# Mutating a minibinder against ribosome-binding factor A

The target is ribosome-binding factor A from an unclassified Candidatus Omnitrophota bacterium.

Target sequence: MGGTRPERVANEMREYISAIIREDLKDPRIGFVTITRIEVTPDIRNAKVFFSVLGNKEEKAQTTEGLNSATGFIRKMLGVKMRIKFIPELMFKLDESAEYSLHLSQIFDKIKKEKEKDR

Starting binder: SRVDNVKLSKEELEILKFMVKLGILWLVKNKKDKKELLKELAKAKNLRDVRKVVRKVAKKLSQQEIYGKKNAMKKFNKLYDVLFN

Nothing here is assayed; all structures and effects on binding are a model's predictions.

## 1. V6W and I15E

The V6W/I15E mutant is worth a look because it impairs predicted binding. The binder's W6 reaches target K115 and D118 but leaves K110, while binder V3 loses its packing. In helix 1, I15 lies against target Y100, H103, L104 and I107; glutamate keeps I107 and hydrogen-bonds to the H103 backbone. A charge probably suits this largely nonpolar patch poorly, though either substitution could be responsible.

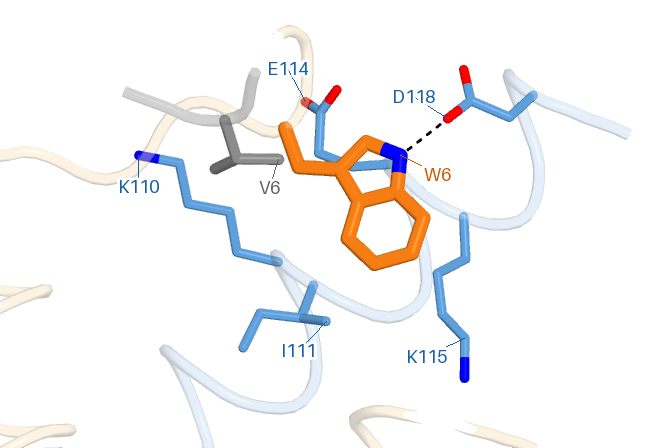
V6W, with the old side chain gray, the new one orange, and target K110, I111, E114, K115 and D118 blue. Each close-up shows one of several predicted models, with close polar atoms joined by dashes; the text goes by what most predictions agree on, which may be fewer bonds.

## 2. V3Y and G23E

A quick pass on V3Y with G23E: it seems to hurt modelled binding badly. Binder V3 originally rests on target I111 and K115, and binder G23 grazes target F32. The mutant cannot be placed reliably, so crowding by the larger side chains is only a guess.

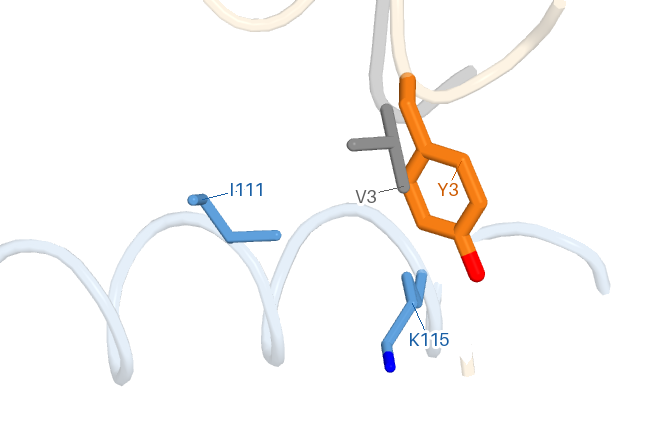
V3Y overlaid on the earlier pose, beside target I111 and K115.

## 3. K7R and N85S

Placed in the running best, K7R and N85S leave predicted binding about where it was. Binder position 7 hydrogen-bonds to target K110 through its backbone, which arginine also does. Either residue at position 85 only brushes target K115. Neither substitution is kept.

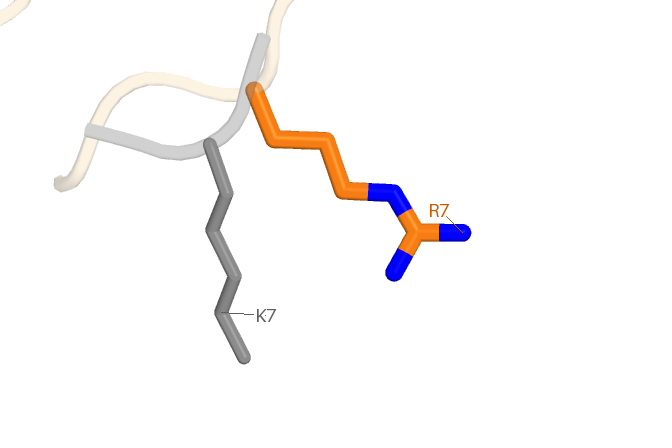
K7R, with no target residue near enough to draw.

## 4. L8R and K75I

Predicted affinity after L8R and K75I: essentially unchanged. Binder R8 trades packing on target I107 for a salt bridge to E114, near the like-charged K110. In helix 4, I75 retains target F32 but gives up the E59 salt bridge and a hydrogen bond to the L54 backbone. Gains and losses may cancel, and the pair is set aside.

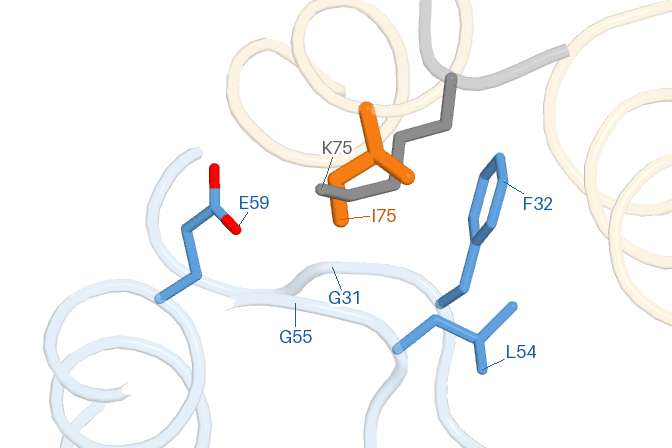
K75I among target G31, F32, L54, G55 and E59.

## 5. V6K and V82D

V6K with V82D merits a look because it weakens computed binding. Both binder valines touch target I111, with V6 also meeting K110 and E114, and V82 meeting F108. The mutant's pose is uncertain, but charged groups are plausibly poor replacements around I111.

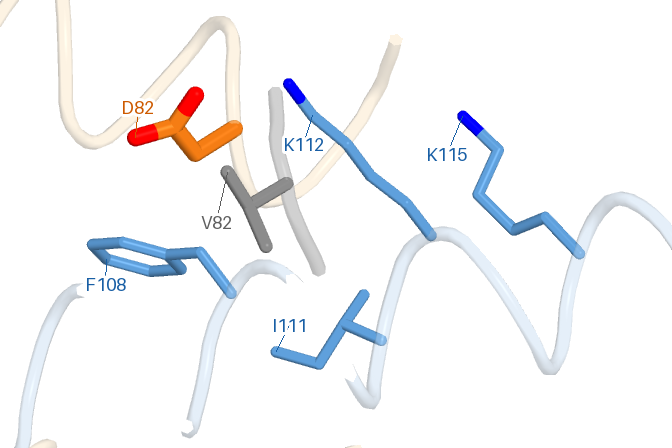
V82D with target F108, I111, K112 and K115.

## 6. L25Y and L83H

On a quick pass, L25Y with L83H seems to hurt predicted binding severely. Binder L25 and L83 only skim target R22 and I111, respectively, and no dependable pose emerges for the mutant. Such light contacts do not explain the loss; the leucines may support the binder's own fold.

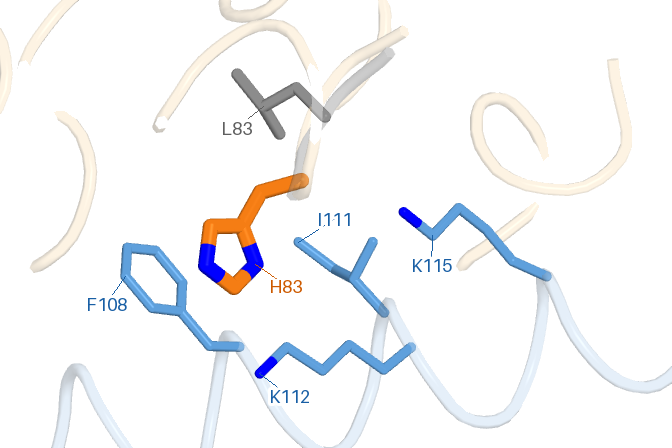
L83H superimposed on the earlier pose, near target F108, I111, K112 and K115.

## 7. R2S and N85Y

R2S and N85Y, added to the running best, leave modelled binding much the same. Binder S2 replaces arginine's salt bridge to target D118 with hydrogen bonds to D118 and the E114 backbone, perhaps an even trade. Binder position 85 still hardly meets target K115. Neither is carried forward.

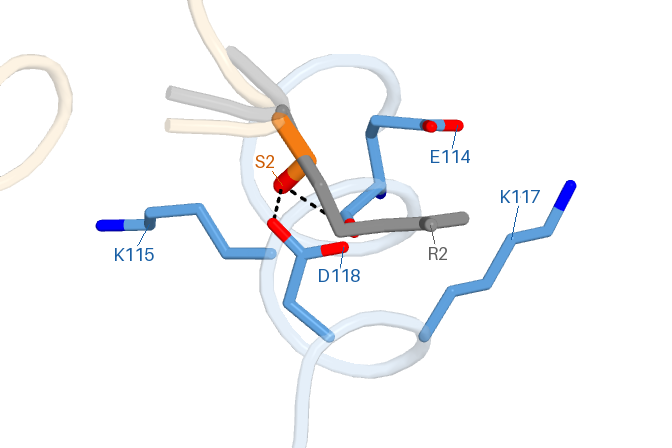
R2S beside target E114, K115, K117 and D118.

## 8. E12Q and L47G

Expected affinity after E12Q and L47G: sharply reduced. Binder E12 contacts target I107 and pairs with K110, while L47, in the binder's helix 3, covers target I111. The new contacts are unresolved, but glutamine lacks the charge for a salt bridge, and glycine removes a side chain and may loosen the helix.

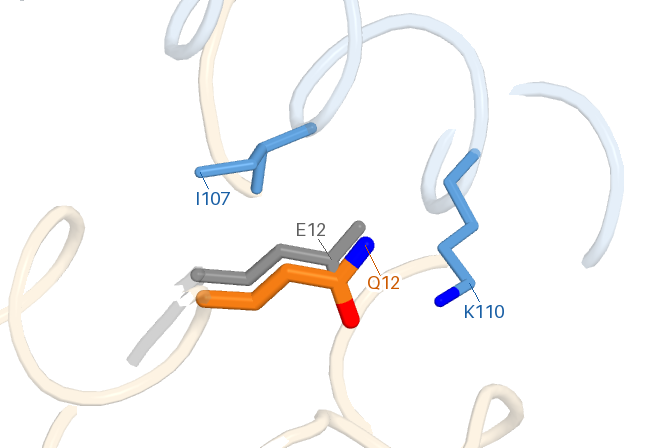
E12Q laid over the earlier pose, with target I107 and K110.

## 9. R2L and L79D

R2L with L79D deserves attention because it greatly impairs predicted binding. Binder R2 starts with a salt bridge to target D118, and binder L79 leans on target F108; the mutant has no trustworthy pose. Since serine is tolerated at position 2 in mutant 7, aspartate beside an aromatic ring is the likelier problem.

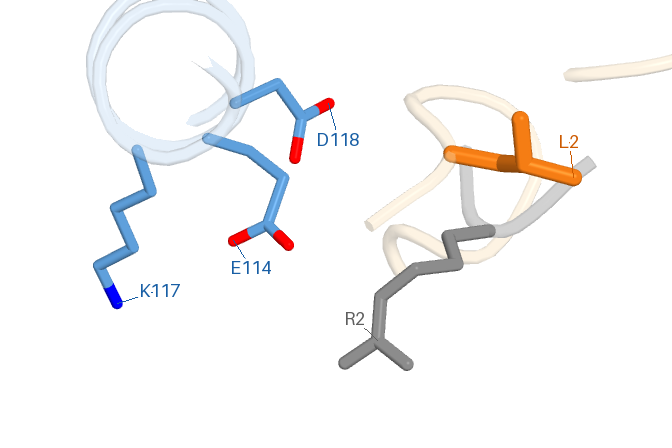
R2L with target E114, K117 and D118.

## 10. W26F and D81S

A quick pass on W26F with D81S: it seems to help predicted binding greatly. Binder F26 keeps tryptophan's contacts with target I21, R22, F32 and V33, minus the hydrogen bond to the V33 backbone. Binder S81 preserves a backbone bond to target K115. Elsewhere, binder M19, K34 and K70 gain contacts with target F32, E23 and P28, respectively.

The smaller ring may let the binder settle better, although the substitutions are not tested separately. Both enter the running best.

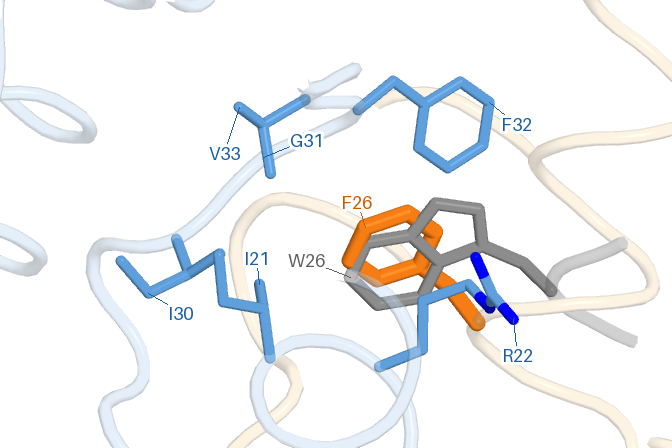
W26F among target I21, R22, I30, G31, F32 and V33.

## 11. E36R and K70G

In the new running best, E36R and K70G leave computed binding roughly where it was. Binder position 36 makes no lasting target contact in either form. Glycine at 70 gives up most of the contact with target P28, suggesting that it is dispensable. The pair is not kept.

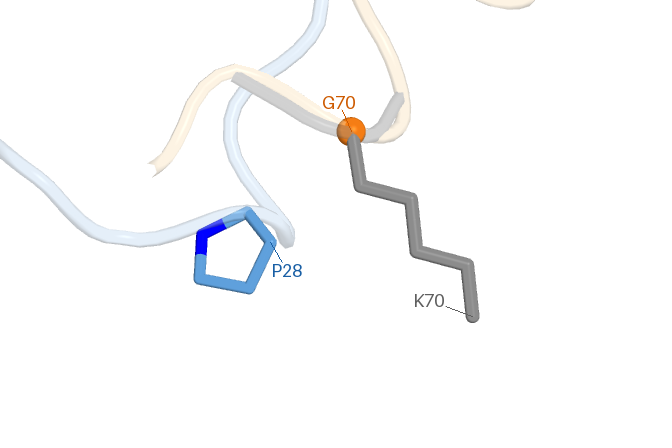
K70G next to target P28.

## 12. L22Q and E36R

Modelled affinity after L22Q and E36R: greatly reduced. Binder L22 spans target F32 and L54, whereas glutamine reaches only F32; binder K75 also loses its hydrogen bond to that L54 backbone. E36R again makes no steady contact and is tolerated in mutant 11, so a polar amide on this hydrophobic surface is the probable cause.

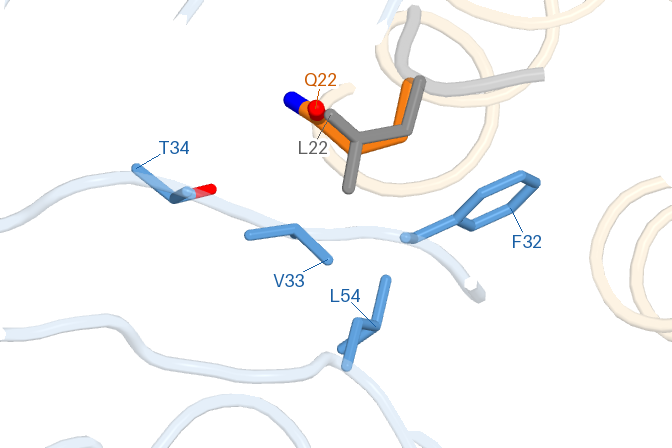
L22Q facing target F32, V33, T34 and L54.

## 13. L79F and V82Q

L79F with V82Q is worth examining because it strongly impairs predicted binding. Both binder positions still touch target F108, but Q82 loses target I111 and K112, and binder R2 loses contacts with target E114 and D118. This patch may prefer aliphatic side chains to bulkier or polar ones.

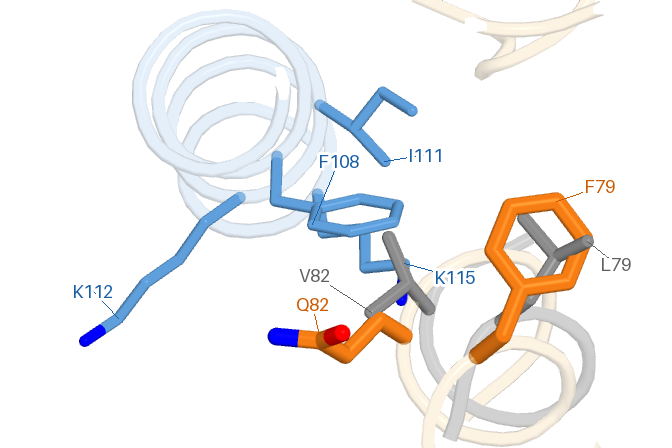
V82Q and L79F with target F108, I111, K112 and K115.

## 14. F26A and A72W

At a glance, F26A with A72W seems to hurt computed binding heavily. Binder F26 and A72 both touch target F32, and the mutant has no well-defined placement. Alanine may leave target I21, R22 and V33 uncovered, while tryptophan may not fit where a methyl group sits.

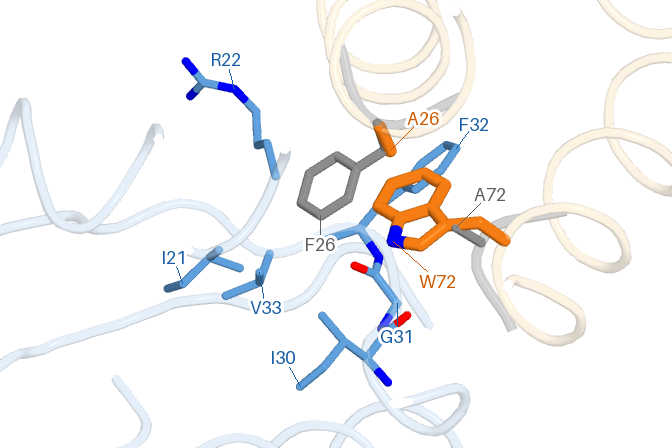
F26A and A72W overlaid on the earlier pose, around target I21, R22, F32 and V33.

## 15. L8I and G68N

L8I and G68N, placed in the running best, shift predicted binding unfavorably. Binder I8 only grazes target I107, where leucine packs, while binder N68 gains a firmer contact with target K26. Binder R2 and F18 lose target E114 and T34, respectively. These scattered losses may outweigh the gains.

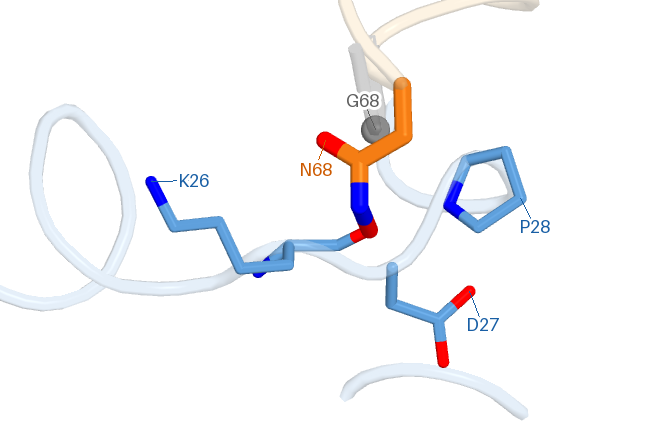
G68N beside target K26, D27 and P28.

## 16. L16K and K34S

Computed affinity after L16K and K34S: much reduced. Binder L16 borders target L104, I107 and F108, and binder K34 forms a salt bridge with target E23. Without a reliable mutant pose, both a charge beside the nonpolar patch and the missing ion pair remain possible causes.

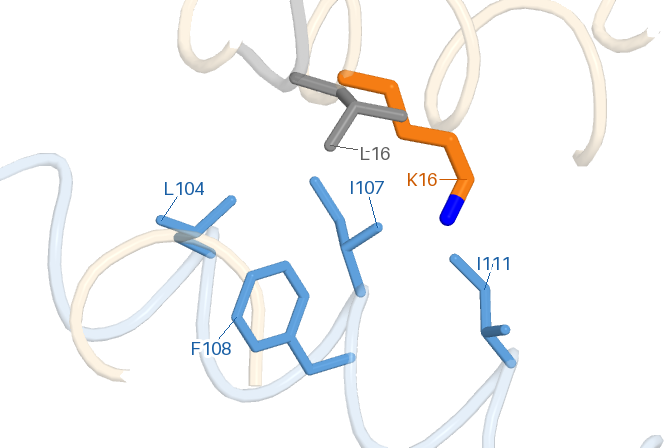
L16K set onto the earlier pose, near target L104, I107, F108 and I111.

## 17. K70L and L83Q

K70L with L83Q is worth noting because it severely impairs modelled binding. Binder K70 rests on target P28 and binder L83 brushes target I111; their replacements cannot be located with confidence. Position 70 tolerates glycine, whereas both mutants altering L83 fare badly, hinting at a structural role for that leucine.

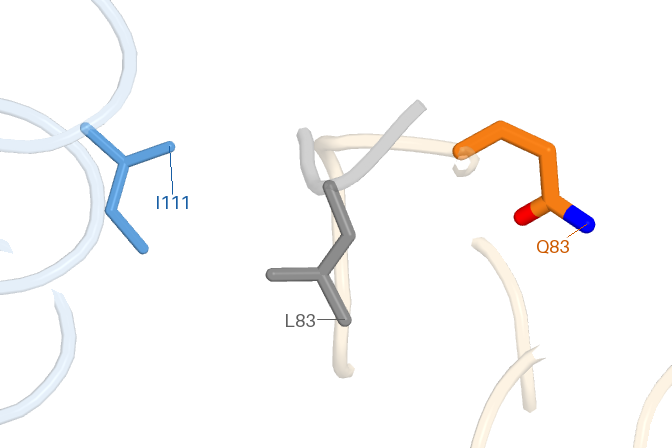
L83Q superimposed on the earlier pose, with target I111.

## 18. L25P and L79M

A quick pass on L25P with L79M: it seems to hurt predicted binding drastically. In the running best, L25 touches target R22 and L79 touches target F108. The mutant's pose is unresolved. Proline could disrupt helix 1, though the milder methionine substitution cannot be cleared.

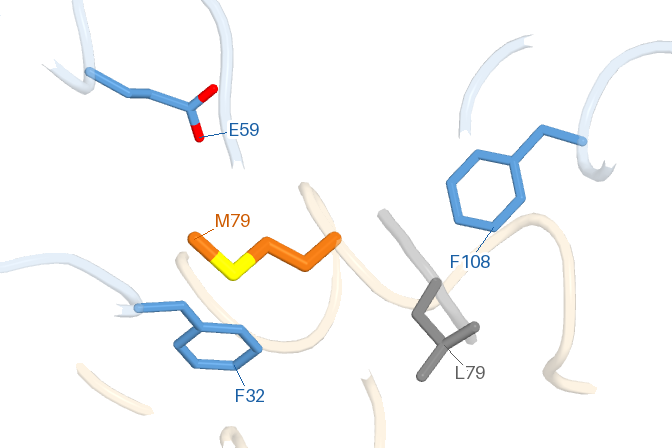
L79M laid over the earlier pose, with target F32, E59 and F108.

## 19. K32R and K78E

K32R and K78E, placed in the running best, shift predicted binding favorably. Binder position 32 has no stable target contact before or after. Binder E78 removes a positive charge near target K112 and packs against F108, though it approaches the target's negative E59. Relieved repulsion and added packing plausibly help, but K32R may contribute too. Both are kept.

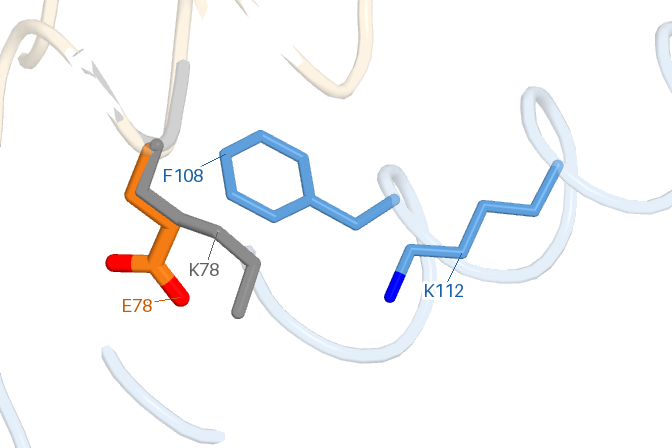
K78E beside target F108 and K112.

## The resulting design

The best design overall carries W26F, K32R, K78E and D81S. It is predicted to bind far better than the start, with a confidently modelled interface.

Final binder: SRVDNVKLSKEELEILKFMVKLGILFLVKNKRDKKELLKELAKAKNLRDVRKVVRKVAKKLSQQEIYGKKNAMKKFNELYSVLFN

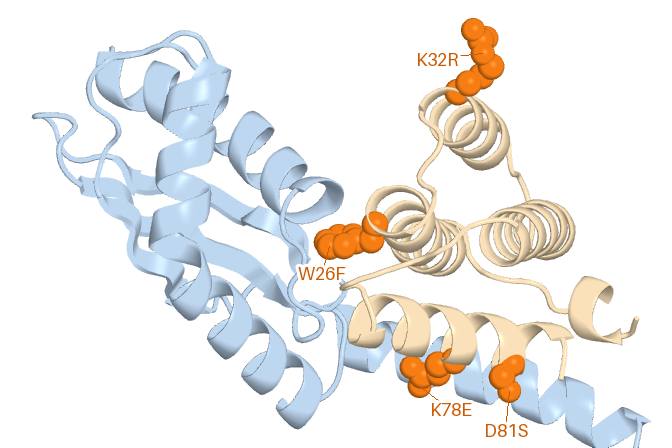
The final complex, with the target pale blue, the binder pale orange and the substituted side chains as orange spheres.

## What this target wants from a binder

The predictions favor hydrophobic cover on two target surfaces. Around target F32, they favor phenylalanine at binder position 26, leucine at 22 and probably a small residue at 72. Along the target helix from Y100 to I111, binder I15, L47, L79 and V82 supply aliphatic packing, while binder F18 and M19 bridge the two surfaces.

Around this core, the favored design pairs binder E12, K34 and K75 with target K110, E23 and E59, and has glutamate in place of lysine at 78. Binder positions 2, 7, 70, 75 and 85 appear to tolerate some change.

The predictions disfavor polar or charged residues at the hydrophobic contacts, truncating binder F26 or L47, and replacing binder L16, L25 or L83 at the interface's edge. Because every mutant carries two substitutions, these single-position preferences remain inferences.